User: The target is an ABM domain-containing protein from Hyphomicrobiales. Its site mixes aromatic rings with basic side chains and exposed backbone, so a binder has to cover greasy surface while satisfying polar groups. How does this nanobody approach that problem?

Target: MFIAMNRFKVVKGEEAAFETVWSSRKTRLDEMNGFIAFRLLKGPEKEDHTLYSSHTTWASKEDFTAWTKSDQFRESHRNAGQPRATPMYLGHPEFEGFETVLSEANPHLPRQAAE

Starting nanobody: QVQLVESGGGLVQAGGSLRLACIASGRTDSIVITAWFRQAPGKEREFVAAILGIGDSTYYGESVKGRFTISRDNAKNTVYLQMNRLKPEDTAVYFCAAATGIGFGLYSPSYYYFWGQGTQVTVSS

Structure prediction before any mutation:
Amino acid sequence: MFIAMNRFKVVKGEEAAFETVWSSRKTRLDEMNGFIAFRLLKGPEKEDHTLYSSHTTWASKEDFTAWTKSDQFRESHRNAGQPRATPMYLGHPEFEGFETVLSEANPHLPRQAAE
Amino acid sequence: QVQLVESGGGLVQAGGSLRLACIASGRTDSIVITAWFRQAPGKEREFVAAILGIGDSTYYGESVKGRFTISRDNAKNTVYLQMNRLKPEDTAVYFCAAATGIGFGLYSPSYYYFWGQGTQVTVSS
């Protein structure tokens, strides 16, 4: 299992607008082999920003890499909106990729409760 | 914290080839994507090519697809642009750019945080 994250330092006051951008986008991730789940995570609030992360879970790193070569990826990244004078986040997103090396689940919980 | 230096530009006749290099220094482990842009006089910066640090994923502008190849050598912290079958309309300043995330705007100059100073490519007829 591979986890890909992009972290964003969202400007205070822009949280709702930032969340709306993500909730309204068509990513076509559900068409990708090995795609498991997407989550937009709201993290700690800091002095000048609120930390967010996009979080995708993949069956394998190879499935993630295949997505980056796909037409779905190219389409969603080809038509980026025109730059705004004031972006919703400070600096630039930071990407981290993680391969799962240990996985444990509660055997007493239904799978849908763990989601 | 990341510095980019381009090399390999110059004067070449139409139909010829050049290889540009972009050498990264500093916090290079934070780079996730490296791209080439070009700017002709009086025009906006045009996306040329990009390569992801994860896997071998490459992306090309329509005007260079099939003629240009982007590649990387992680041991040298270097990204190359091989430019074949050059045309006079390829004449421009070529800029190397880098970013630390994968987002929706990788074809746009505003997506990239780190920039080189550029290298001139001139293709004579």

Model: All structures and outcomes here are computed predictions, with no experimental check. Numbering runs sequentially along each chain rather than by an antibody scheme.

The nanobody's CDR2 lies against target T68, F73 and R74, while CDR1 touches target F95. CDR3 hydrogen-bonds to the target backbone at P93 and F95 and reaches across to target W22 and H77. Each mutant is compared with the template, meaning the best design so far.

User: What does Y111R do in CDR3?

Model: Predicted binding is reduced. The tyrosine only grazes target H92, and the arginine is similarly peripheral at target Y89. Contacts shift elsewhere, with binder F104 leaving target H77 and binder L106 leaving target F73, so the cost may be indirect.

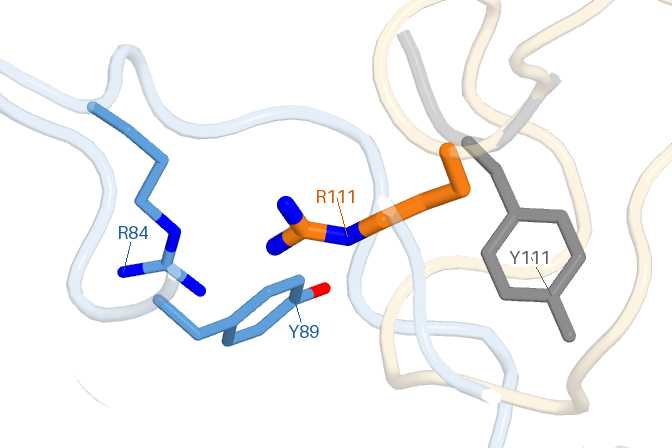
Y111R near target R84 and Y89, with the old side chain gray, the new one orange and target residues blue. Dashes in these pictures mark polar contacts in a single prediction; the text counts only contacts that most of the models share.

User: And L106Y, in the same loop?

Model: It underperforms in silico. Both side chains rest against target F73 and H77, but with tyrosine present, neighboring binder Y107 loses its contact with that histidine. The larger ring may crowd a spot that leucine already fills.

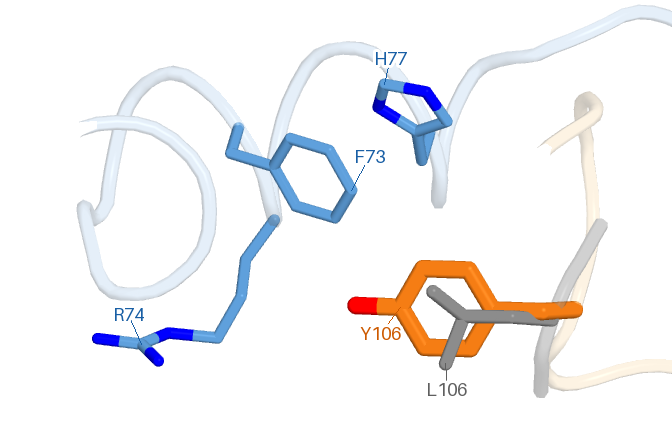
L106Y with target F73, R74 and H77.

User: What about T100W, earlier in CDR3?

Model: Predicted binding is essentially unchanged, and threonine stays. Tryptophan gives up the hydrogen bond to the backbone of target P93 and lies against target H92 and E94, while the backbone pairing with target F95 survives. The added surface may roughly repay the lost bond.

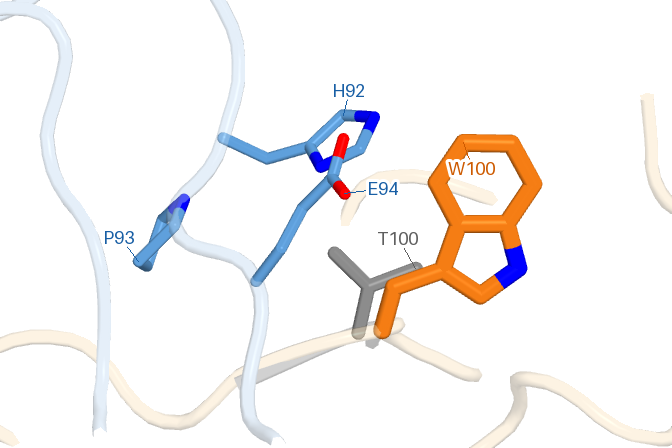
T100W with target H92, P93 and E94.

User: How does G101K fare next door?

Model: Predicted affinity decreases sharply. Glycine pairs its backbone with that of target P93, whereas the mutant cannot be placed reliably, leaving no contacts to interpret. One possibility is that this spot tolerates a charged side chain poorly.

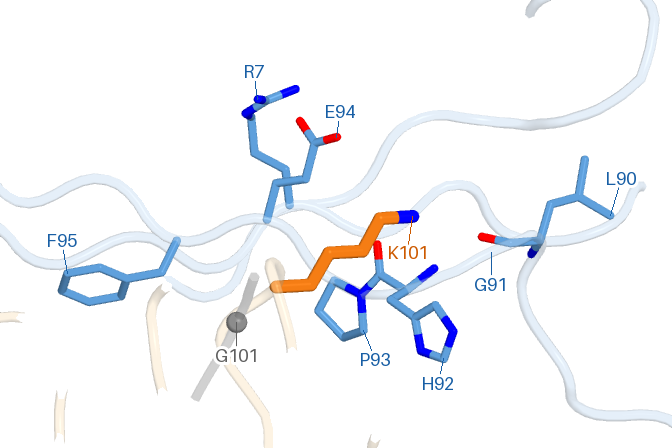
G101K laid onto the template's pose, near target R7 and L90 through F95.

User: What happens with S108F in CDR3?

Model: The modelled interaction gets stronger, and this mutant becomes the template. Serine has no lasting contact, while phenylalanine reaches target R78 and G81. The backbones of binder G105 and L106 also gain hydrogen bonds to target H77, suggesting that the ring both covers surface and helps seat the loop.

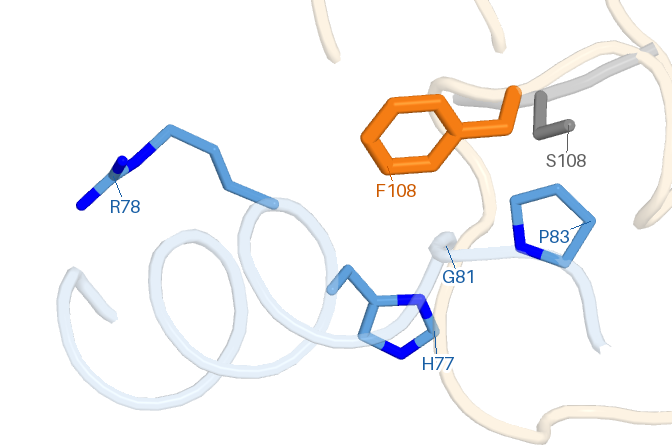
S108F with target H77, R78, G81 and P83.

User: On that template, what does F104L do?

Model: It is predicted to weaken binding. Leucine keeps this CDR3 position against target R25 and A80 but no longer reaches target W22, and the new backbone bonds to target H77 disappear. An aromatic ring probably spans this patch better than a smaller aliphatic group.

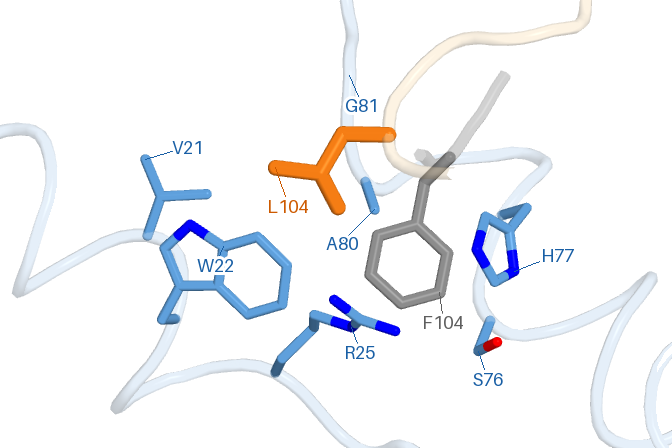
F104L among target residues including W22, R25, H77 and A80.

User: And the adjacent substitution, G105N?

Model: Predicted affinity decreases. Glycine's backbone bond to target H77 gives way to glancing contacts along target H77 through G81, and binder L106 loses its bond too. The loop may need glycine's small size or backbone freedom to turn here.

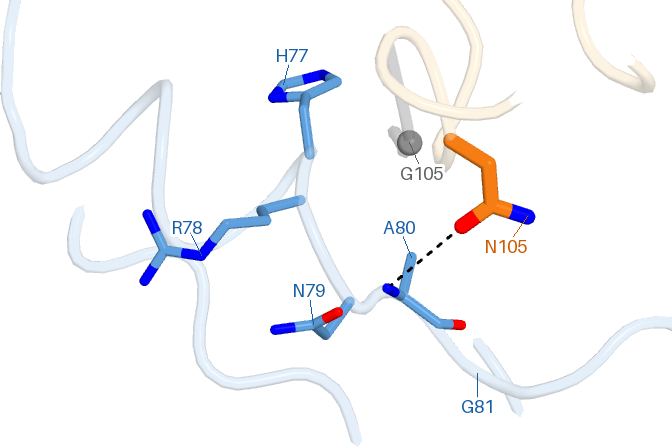
G105N beside target H77 through G81.

User: Over in CDR2, what about Y59L?

Model: The modelled interaction gets much weaker. Leucine still touches target F73 and R74, but it cannot replace tyrosine's hydrogen bond to the backbone of target T68. Binder T58 also loses its bond to target R74, as do binder G105 and L106 to target H77. Tyrosine's combination of ring and hydroxyl appears to anchor more than its immediate surroundings.

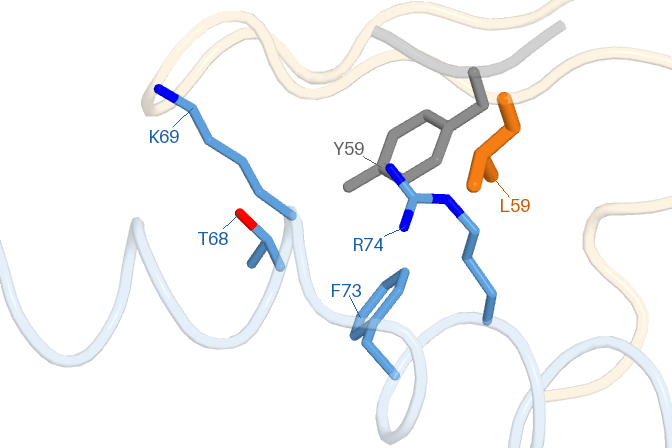
Y59L with target T68, K69, F73 and R74.

User: How does Y107R in CDR3 compare?

Model: Predicted binding is greatly reduced. Tyrosine lies against target R74, H77 and R78, while the arginine mutant has no dependable docked position. Repulsion from those target arginines is a plausible cause.

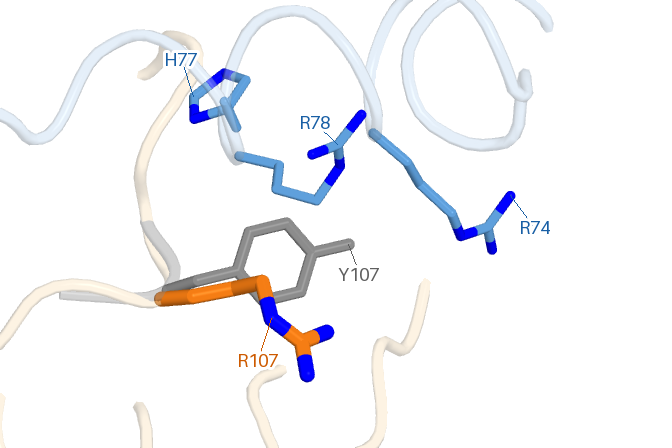
Y107R laid onto the template's pose, beside target R74, H77 and R78.

User: What does G101W do?

Model: It outperforms the template in silico and is carried forward alongside S108F. Glycine's backbone bond to target P93 is replaced by an indole nestled against target N6, F8, W22 and P93. Binder I102 gains contact with target F64, while binder I54 leaves target K61 and F64. Filling this largely aromatic patch seems to outweigh the losses, which suggests that lysine's difficulty here is chemistry rather than bulk.

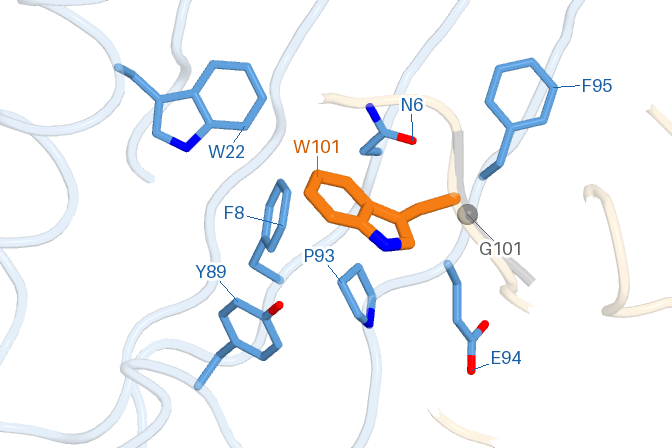
G101W among target residues including N6, F8, W22 and P93.

User: With that template, what about F108D?

Model: Predicted binding is reduced. Phenylalanine now rests on target Q82, whereas aspartate finds no stable partner, and binder G105 and L106 lose their backbone bonds to target H77. Those bonds are absent with serine too, supporting the idea that the ring helps position the loop.

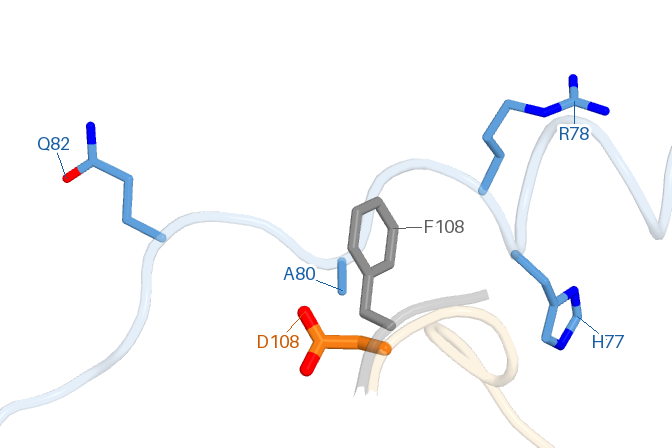
F108D with target H77, R78, A80 and Q82.

User: And T100N?

Model: This mutant underperforms in silico. Like threonine in this template, asparagine hydrogen-bonds to target H92 and pairs with the backbone of target F95, but it loses the bond to the backbone of target P93. Unlike tryptophan, it may add too little surface to compensate.

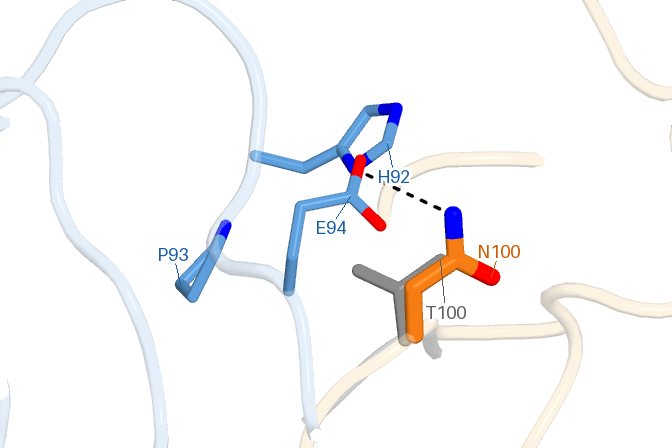
T100N with target H92, P93 and E94.

User: What follows from Y107Q?

Model: The modelled interaction gets weaker. Tyrosine here covers target H77 and R78 and hydrogen-bonds to the latter. Glutamine offers only a bond to the backbone of target H77, and binder L106 slips off target F73. A neutral polar group apparently cannot stand in for the ring's broad face.

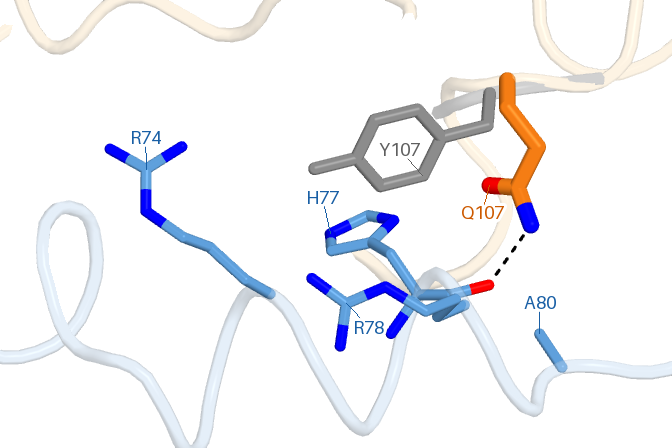
Y107Q with target R74, H77, R78 and A80.

User: How about L52Y in CDR2?

Model: Predicted affinity decreases steeply. Leucine sits against target T68, while tyrosine instead meets target F73 and hydrogen-bonds to target H77. Meanwhile, binder S57 loses its packing against target T68, and binder F104 moves from target W22 and R25 toward W67, F73 and S76. The longer side chain may intrude on space that CDR3 uses, so its new bond comes at a high price.

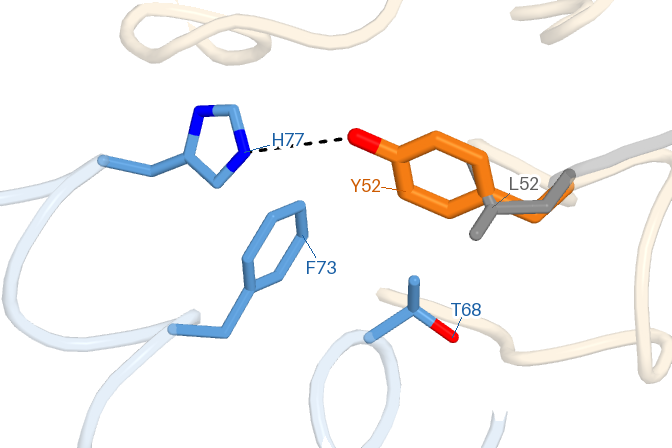
L52Y with target T68, F73 and H77.

User: What is the effect of L106P?

Model: It is predicted to weaken binding. Leucine fits against target F73 and H77 and bonds to the histidine through its backbone, whereas proline merely brushes that phenylalanine. Proline lacks a backbone NH and restricts the loop's shape, and either could account for the loss.

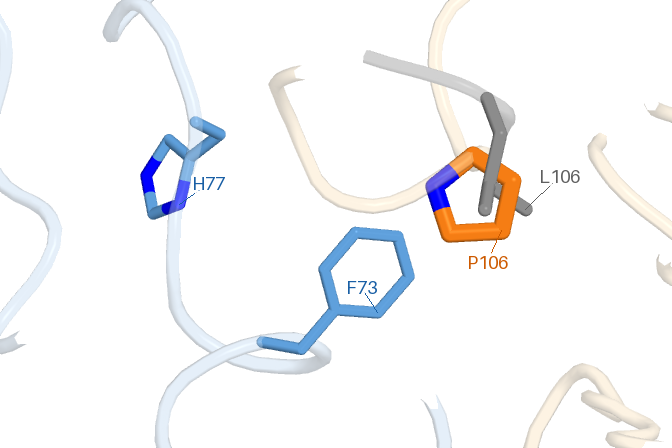
L106P with target F73 and H77.

User: What does Y107R do now that the template carries W101?

Model: It underperforms by a wide margin in silico. Tyrosine's close contact with target H77 and R78 dwindles to a light touch, and its hydrogen bond to target R78 is gone. This again fits a positive charge being unwelcome beside a basic helix.

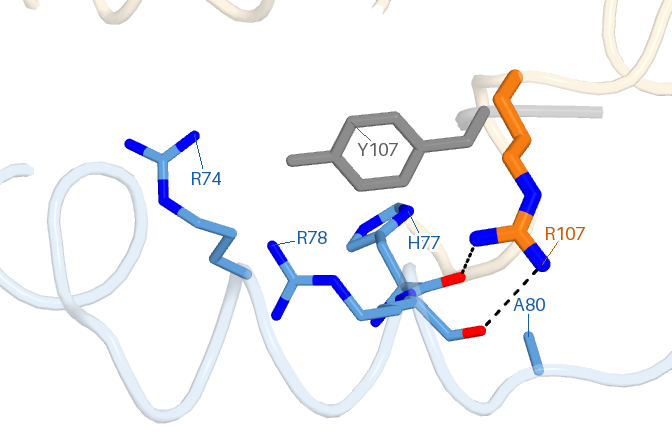
Y107R with target R74, H77, R78 and A80.

User: And S110T, further along CDR3?

Model: Predicted affinity stays about level, so the template keeps serine. Both residues lean on target P83, and no other contacts change. The extra methyl group seems to be accommodated without adding anything useful.

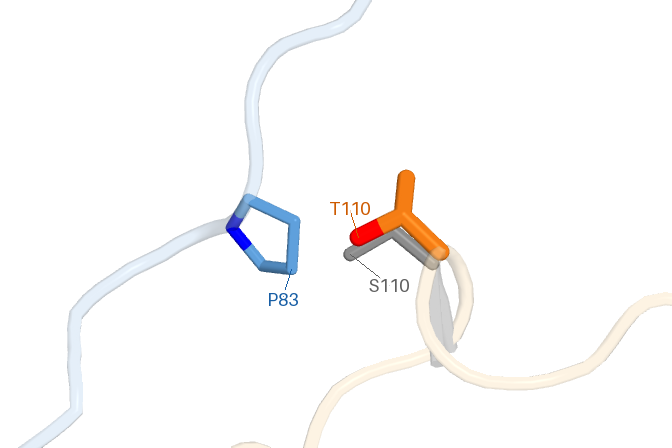
S110T beside target P83.

User: What about S57D in CDR2?

Model: Predicted binding is greatly reduced. Aspartate keeps a hydrogen bond to target T68, but its packing shifts from that residue to target K69, and binder F104 loses target W22. A nearby lysine might be expected to suit an acid, so the contacts do not readily explain so large a drop. Stripping water from the carboxylate may contribute.

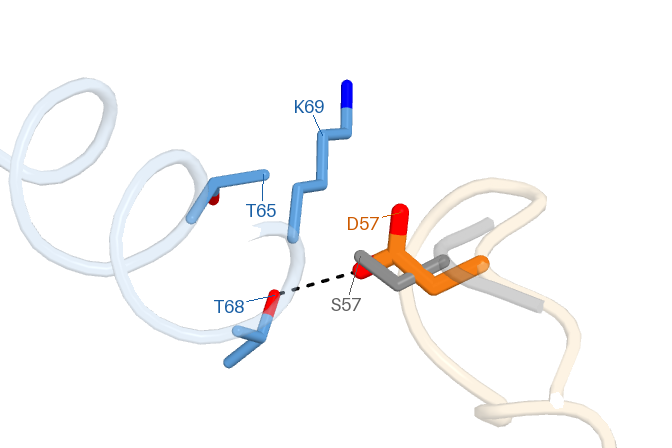
S57D with target T65, T68 and K69.

User: How does F114I fare, at the base of CDR3?

Model: The modelled interaction gets weaker. Phenylalanine touches target H92, while isoleucine makes no persistent contact. Binder T100 also loses its hydrogen bond and packing with that histidine, suggesting that the ring helps organize this corner of the interface.

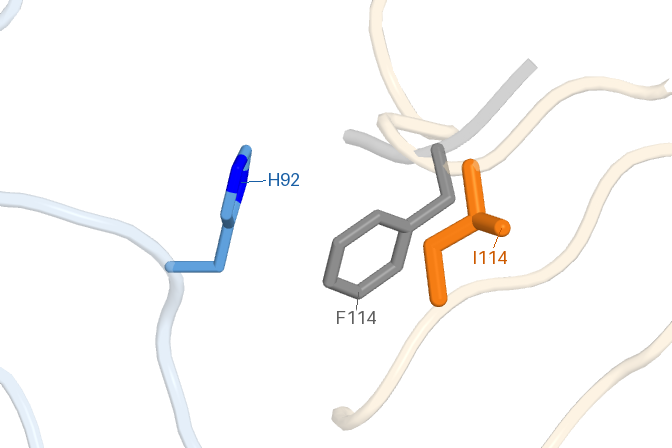
F114I beside target H92.

User: Which design comes out best overall?

Model: The G101W/S108F mutant. Its predicted binding is greatly improved over the starting nanobody, and its interface is modelled with confidence.

Final sequence: QVQLVESGGGLVQAGGSLRLACIASGRTDSIVITAWFRQAPGKEREFVAAILGIGDSTYYGESVKGRFTISRDNAKNTVYLQMNRLKPEDTAVYFCAAATWIGFGLYFPSYYYFWGQGTQVTVSS

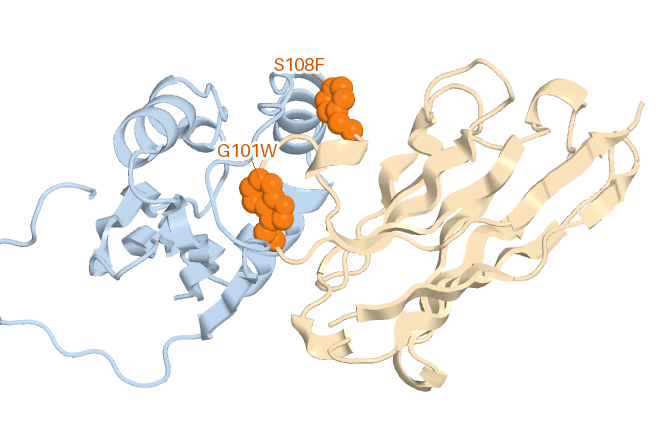
The whole final complex, with the target pale blue, the binder pale orange and the G101W/S108F side chains as orange spheres.

User: So what does this target want from a binder?

Model: The predictions favor a CDR3 that lays aromatic side chains on the target while preserving its backbone hydrogen bonds. Binder W101 fills the patch around target F8, W22 and P93, and binder F104 spans target W22 and R25. Binder Y107 covers target H77 and R78, binder F108 reaches the target loop at Q82, and binder F114 meets target H92.

Between those rings, the favored residues are smaller. Threonine at binder position 100 bonds to target H92, P93 and F95, while glycine at 105 and leucine at 106 present their backbones to target H77. In CDR2, the predictions favor leucine at 52, a small neutral serine at 57 and tyrosine at 59, all gathered around target T68.

They disfavor positive charge at binder positions 101, 107 and 111, aspartate at 57 and 108, proline at 106, and the tested non-aromatic replacements at 59, 104, 107 and 114. Aromatic bulk is not useful everywhere, since tyrosine lowers predicted affinity at binder positions 52 and 106, and tryptophan at 100 leaves it about the same. The modelled gains come where a very small residue leaves target surface uncovered and a ring can reach it.